Client: Which surface does the nanobody cover? My target is an archaeal Zn-ribbon domain-containing OB-fold protein.

Target: MERFFEELGRRRFMVPRCVECGKYIYPPRDFCPFCNSRRTEWVEVEGEGTLYAFTTNPEGLHFAGKTVGIVELKEGFKVFSLINASIDELEVGQPVKLEFTEVDLGGERKIILHSFTPIQK

Starting nanobody: QVQLVESGGSLVQPGGSLRLSCAASGRILFVGEMGWFRQAPGKEREFVAAIVTELGGPNYADSAKGRFTLSRDNTKNTVYLQMNSLKPDDTAVYYCAAFVFDENAKRGKFKVYWGQGTQVTVSS

Predicted starting complex, target first:
């Protein structure tokens, strides 16, 4: 878990992958929940996916006024993320690509998180 | 329906500790950012702490830093707030809040959910 955020700080989206069955493990764990193997390796995702759901939050949390969503990655898992587009421009199912965004958490705290941008055709 | 339910609020002496919990339940596709706010009588609701992603990334208000610890159970859609070294100024109703993508929320129609609150009172 801590390695996941360390790699984000280096602008790398890394997850464990099972050596035995080849499936990606998210949330990160030290074992494969699909075949119970403990043989895993951390790999970088390609960062291509589709927009599964999205919204904007007018109040309350750190992403107030920003577009957020769930992206389904080609690697076979879903992630919560900032979406780098206006909500009016978005449709469920549209293709998106991985980017990295610095988020200001207040109190001089900043963190690099994964974000996704619609792919133009 | 999605619900956030807080628990663990109590009366405690200054310097004491409490552990609050908040569980998200219902028809949930996904829970994103999840955290705590508080409101003292006659004051505006203020941020306390939140875990910014479903995996972690805790952020604390200055008033909580070093005294409060936020953790998240990845399997139960639950966050815990361990509050240590409590002061009378920490007296408030503590509210849980979360981004929840419920089963009907695929097209930008859902919002931050709020719990009903749990009372924390720090008094001699």
């Amino acid at each position: 878990m801590e390695r996941f955020f360390e790699e984000l700080g280096r602008r790398r989206f890394m997850v464990p992958r099972c050596v035995e069955c080849g499936k990606y493990i998210y949330p990160p764990r030290d074992f494969c929940p699909f075949c119970n193997s403990r043989r895993t390796e951390w790999v970088e995702v390609e960062g291509e996916g589709t927009l599964y759901a999205f919204t904007t939050n007018p109040e309350g949390l750190h992403f107030a006024g920003k577009t957020v969503g769930i992206v389904e990655l080609k690697e076979g898992f879903k992630v919560f993320s900032l979406i780098n587009a206006s909500i009016d421009e978005l449709e469920v199912g549209q293709p998106v690509k991985l980017e990295f965004t610095e988020v200001d958490l207040g109190g001089e705290r900043k963190i690099i998180l994964h974000s996704f941008t619609p792919i133009q055709k | 329906q999605v619900q956030l339910v807080e628990s663990g609020g109590s009366l405690v002496q200054p310097g004491g500790s409490l552990r609050l919990s908040c569980a998200a339940s219902g028809r949930i596709l996904f829970v994103g950012e999840m955290g705590w706010f508080r409101q003292a009588p006659g004051k505006e609701r203020e941020f306390v702490a939140a875990i910014v992603t479903e995996l972690g990334g805790p952020n604390y208000a200055d008033s909580a830093k070093g005294r409060f610890t936020l953790s998240r159970d990845n399997t139960k859609n639950t966050v815990y707030l361990q509050m240590n070294s409590l002061k009378p100024d920490d007296t408030a109703v503590y509210y849980c809040a979360a981004f929840v993508f419920d089963e009907n929320a695929k097209r930008g129609k859902f919002k931050v959910y709020w719990g009903q609150g749990t009372q924390v009172t720090v008094s001699s």

Consultant: It covers a largely hydrophobic strand surface, neighboring loops and the amino-terminal helix. All structures and effects on binding here are computed, with none measured. Numbering is sequential along each chain, not an antibody scheme. Replacements are the binder's, and three-letter names denote target residues unless marked otherwise. The parent is the best design so far.

Client: Take leucine 29 to phenylalanine, phenylalanine 30 to serine, valine 52 to isoleucine and phenylalanine 101 to leucine. Position 29 touches Tyr52; 30, Ile70 and Phe80; 52, Phe63 and Leu105; and 101, the strand surface around Phe54.

Consultant: This variant underperforms in silico. It has no reliable placement on the target, so contacts cannot explain why.

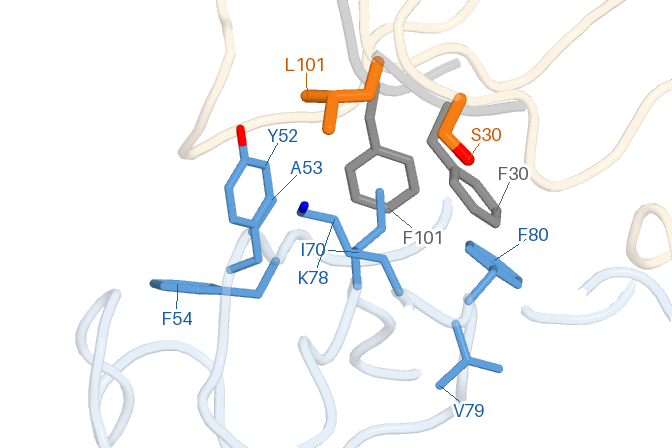
Phenylalanine 101 to leucine and phenylalanine 30 to serine near target Phe54, Ile70 and Phe80, with old side chains gray, new ones orange and target residues blue. Here and below, any dashes link polar atoms that lie close in one sampled model; the text goes by what most predictions agree on, which may be fewer bonds.

Client: What about glycine 32 to proline with phenylalanine 99 to tyrosine? The glycine grazes Phe80, while the phenylalanine lies against Asn57, Leu61, Phe63, Val68 and Phe80.

Consultant: The pair is predicted to destabilize the complex, and its position is uncertain. Proline may strain CDR1, or the hydroxyl may suit those greasy surroundings poorly.

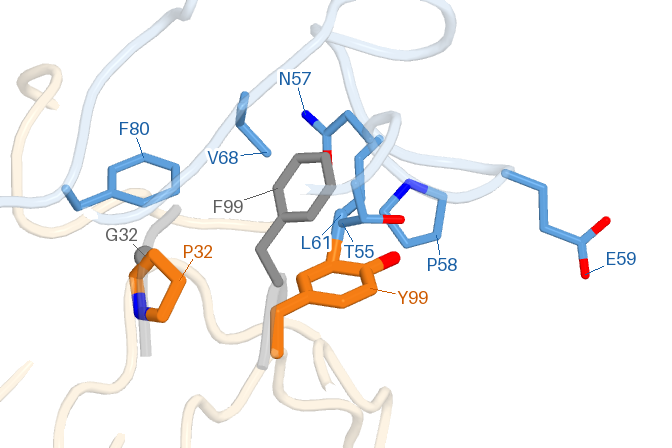
Phenylalanine 99 to tyrosine and glycine 32 to proline near target Leu61, Val68 and Phe80.

Client: And glycine 57 to leucine, in CDR2? The glycine only brushes Phe5.

Consultant: It outperforms in silico and becomes the parent. Leucine settles against Phe5 and Leu113, and its backbone hydrogen-bonds to His62. It probably buries hydrophobic surface that glycine leaves uncovered.

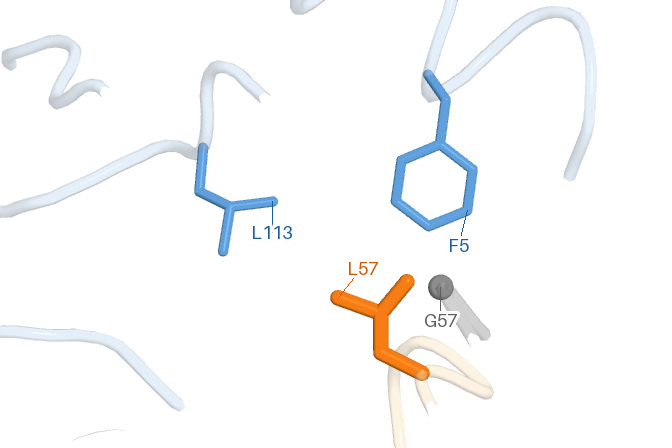
Glycine 57 to leucine beside target Phe5 and Leu113.

Client: How does glutamate 33 to alanine fare? This CDR1 glutamate touches Leu61 and hydrogen-bonds to Asn57 and to His62's side chain and backbone.

Consultant: The replacement is predicted to destabilize the complex. Alanine keeps no lasting contact, and binder Leu57 also loses its bond to His62. The carboxylate appears to anchor this target loop.

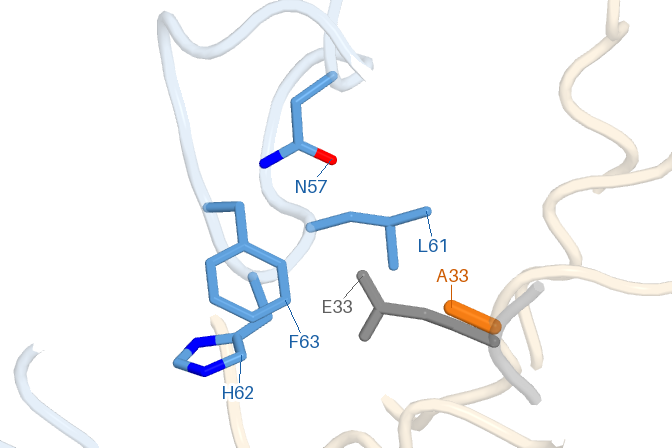
Glutamate 33 to alanine near target Asn57, Leu61 and His62.

Client: Consider glycine 32 to leucine with valine 52 to isoleucine. The glycine skims Phe80, and the valine now meets His62 and Phe80.

Consultant: Together they are predicted to stabilize the complex, and both carry forward. The leucine rests on Phe80, which the isoleucine scarcely reaches. Covering that ring from CDR1 may help, but neither replacement is isolated.

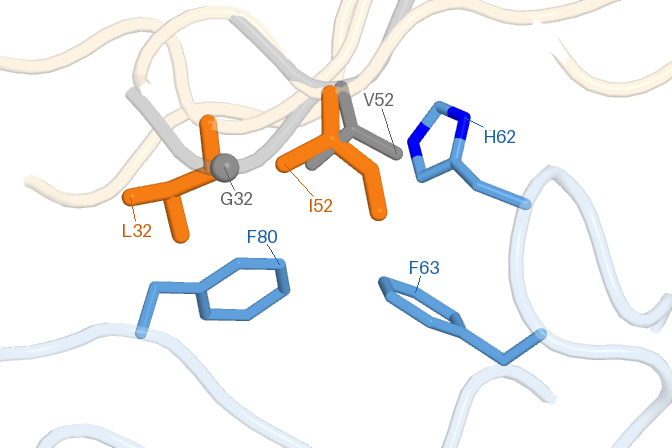
Valine 52 to isoleucine and glycine 32 to leucine near target His62, Phe63 and Phe80.

Client: What of threonine 53 to valine, a CDR2 position without persistent target contact?

Consultant: It performs about equally in silico, so the parent stays. Valine makes no lasting contact either, which probably explains the indifference.

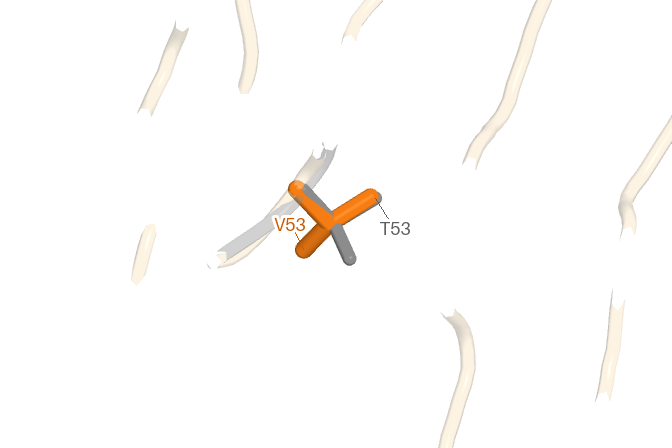
Threonine 53 to valine, with no target residue close enough to draw.

Client: Now glutamate 33 to aspartate, methionine 34 to leucine, leucine 55 to isoleucine and phenylalanine 110 to tryptophan. Position 33 bonds to His62; 34 has no regular partner; 55 touches Phe4, Phe5 and His114; and 110 covers Ala53, Phe54, Thr55 and Ile70.

Consultant: The variant underperforms badly in silico, with no trustworthy arrangement to inspect. Aspartate might fall short of His62, or tryptophan might crowd the strands.

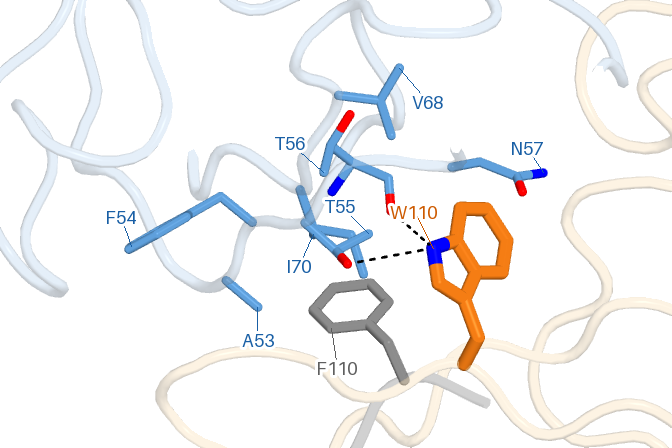
Phenylalanine 110 to tryptophan near target Ala53, Phe54, Thr55 and Ile70.

Client: Suppose we combine alanine 50 to serine, isoleucine 52 to tyrosine, asparagine 59 to leucine and phenylalanine 101 to isoleucine. Position 50 grazes Leu61 and His62, 52 grazes Phe80, 59 touches Leu105, and 101 meets Tyr52, Ala53 and Ile70.

Consultant: That is predicted to destabilize the complex greatly. Serine stays peripheral, tyrosine bonds to Phe80's backbone, and both tyrosine and leucine contact His62. Isoleucine retains only Ile70, and binder Glu103 loses a bond to Tyr52. Thinner strand coverage may outweigh the gains, though no single cause is established.

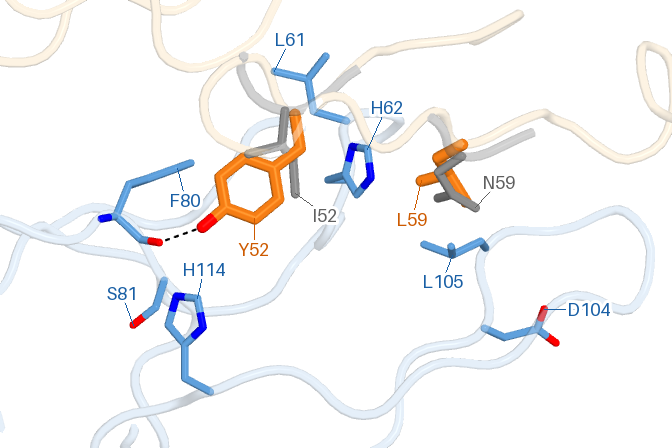
Isoleucine 52 to tyrosine and asparagine 59 to leucine near target His62, Phe80 and Leu105.

Client: What does phenylalanine 110 to valine do alone? This CDR3 ring spans Ala53, Phe54, Thr55 and Ile70.

Consultant: It underperforms the parent in silico. Valine holds only Thr55, suggesting it is too short to cover this patch.

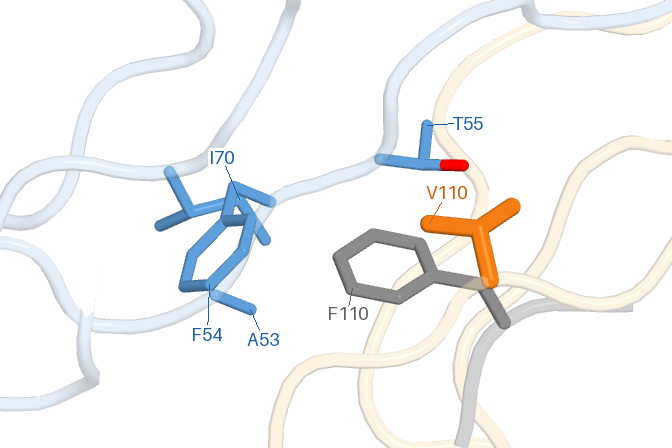
Phenylalanine 110 to valine beside target Ala53, Phe54, Thr55 and Ile70.

Client: Within CDR3, take phenylalanine 99 to leucine, phenylalanine 101 to leucine, phenylalanine 110 to isoleucine and valine 112 to phenylalanine. Position 99 touches Leu61 and Phe80; 101, Tyr52, Ala53 and Ile70; 110, that same patch; and 112, nothing consistently.

Consultant: The set is predicted to stabilize the complex and makes the new parent. The leucines keep Phe80 at 99, and Tyr52 and Ile70 at 101. Isoleucine covers the whole patch plus Gly69, so a ring seems unnecessary there, and the new phenylalanine reaches Glu59 and Leu61. Redistributing bulk may improve the fit, but the credit belongs to the group.

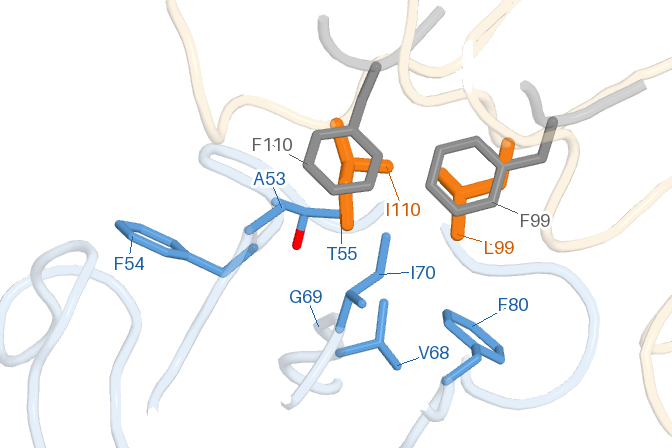
Phenylalanine 110 to isoleucine and phenylalanine 99 to leucine near target Phe54, Ile70 and Phe80.

Client: How about alanine 50 to tryptophan with phenylalanine 112 to glycine? Both original residues touch Leu61, and the phenylalanine also meets Glu59.

Consultant: A large destabilization of the complex is predicted. Tryptophan contacts Leu61 and His62, glycine merely brushes Pro58, and binder Glu33 loses its bonds to His62. Crowding at 50, lost packing at 112, or both could be responsible.

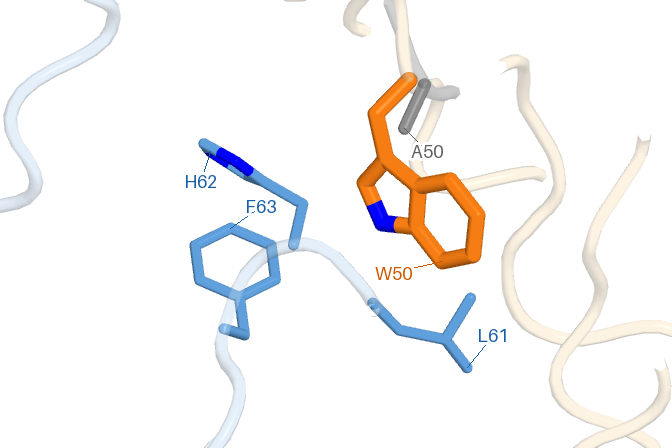
Alanine 50 to tryptophan near target Leu61, His62 and Phe63.

Client: And glycine 35 to tyrosine, where the glycine just reaches Leu61?

Consultant: In silico, it underperforms. Tyrosine bonds to Asn57 and lies against Glu59 and Gly60, but binder Glu33 loses its bond to His62's backbone, and binder Phe37 leaves Leu61. The ring probably displaces the loop.

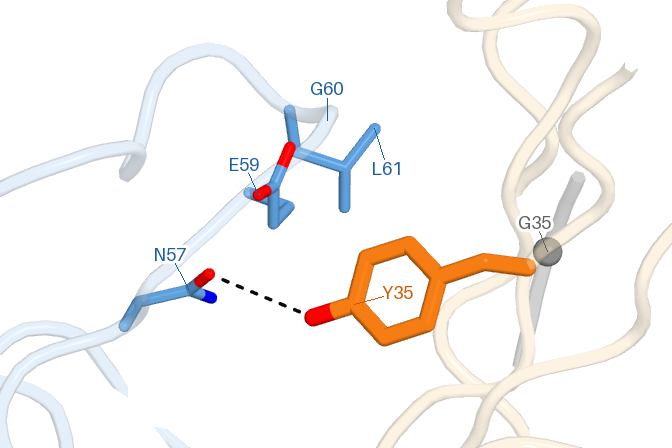
Glycine 35 to tyrosine near target Asn57, Glu59, Gly60 and Leu61.

Client: What happens with glutamate 54 to phenylalanine? This CDR2 glutamate lies against Tyr26 and Phe80, hydrogen-bonding to the former and to the latter's backbone.

Consultant: The change is predicted to destabilize the complex. Phenylalanine touches only Pro27, while binder Leu55 loses Met1 and Phe5. The hydrogen bonds likely hold CDR2 beside the helix, which a nonpolar ring cannot do.

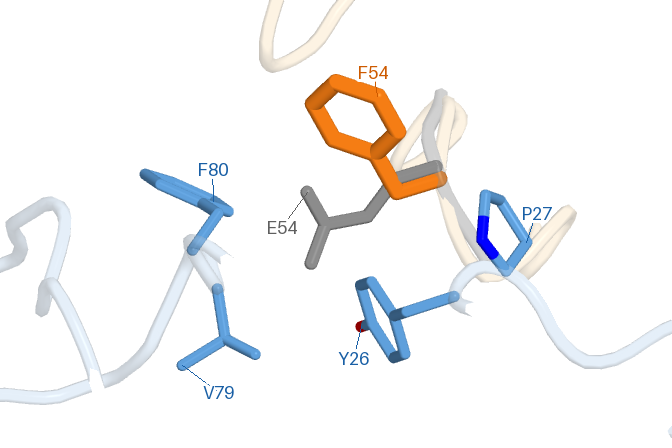
Glutamate 54 to phenylalanine near target Tyr26, Pro27 and Phe80.

Client: Take glycine 35 to methionine, alanine 50 to glycine, leucine 55 to valine and proline 58 to tyrosine. Position 35 grazes Leu61 and 50 rests on it; 55 covers Met1, Phe4 and Phe5; and 58 skims His62, Leu105 and Arg109.

Consultant: This variant greatly underperforms in silico. Methionine meets His62, glycine loses contact, valine trades Met1 for Tyr26, and tyrosine's backbone bonds to Arg109. Binder Glu33 again loses its bond to His62's backbone, a possible contributor among several.

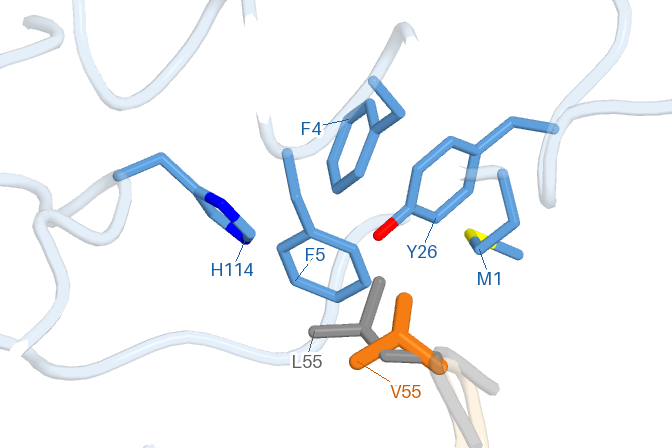
Leucine 55 to valine near target Met1, Phe4, Phe5 and Tyr26.

Client: What about phenylalanine 30 to tyrosine, glycine 35 to threonine, asparagine 59 to serine and alanine 98 to proline? Position 30 touches Lys78, 59 meets His62 and Leu105, and 35 and 98 lightly brush Leu61.

Consultant: They are predicted to destabilize the complex severely. Tyrosine and proline lack lasting contacts, threonine rests on Leu61, and serine adds a bond to Leu105's backbone. Binder Glu33 loses its bond to His62's backbone, as with every side chain tried at 35, although the other replacements may also contribute.

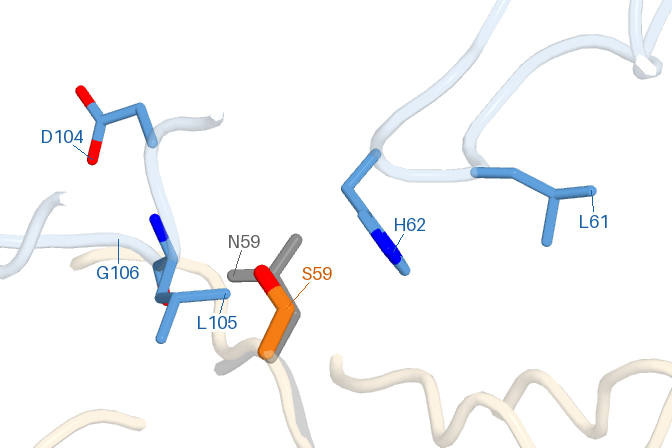
Asparagine 59 to serine near target His62, Leu105 and Gly106.

Client: Which design is best overall, and what does this target want?

Consultant: The parent with the reworked CDR3 far outperforms the start in silico, with a confidently modelled interface. It carries leucine at 32, 57, 99 and 101, isoleucine at 52 and 110, and phenylalanine at 112.

Final nanobody: QVQLVESGGSLVQPGGSLRLSCAASGRILFVLEMGWFRQAPGKEREFVAAIITELGLPNYADSAKGRFTLSRDNTKNTVYLQMNSLKPDDTAVYYCAALVLDENAKRGKIKFYWGQGTQVTVSS

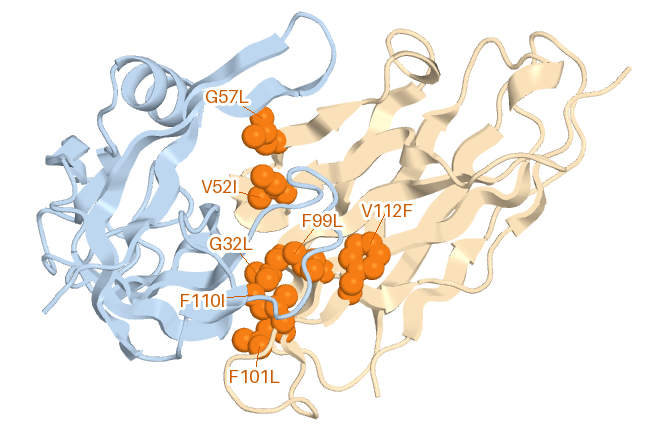
The final complex, with the target pale blue, the binder pale orange and side chains differing from the start as orange spheres.

The predictions favor hydrophobic coverage held in place by glutamates. On the binder, Leu55 and Leu57 cover the target helix around Phe5. Binder Leu32, Ile52 and Leu99 meet target Phe80, binder Leu101 and Ile110 cover the strands around target Ile70, and binder Phe112 reaches target Leu61, although these come from grouped replacements. Binder Glu33 and Glu54 supply hydrogen bonds to target His62, Tyr26 and the Phe80 backbone. The predictions disfavor removing either carboxylate, shrinking position 110 to valine, or adding bulk at 35, where new contacts come at the expense of the hold on target His62.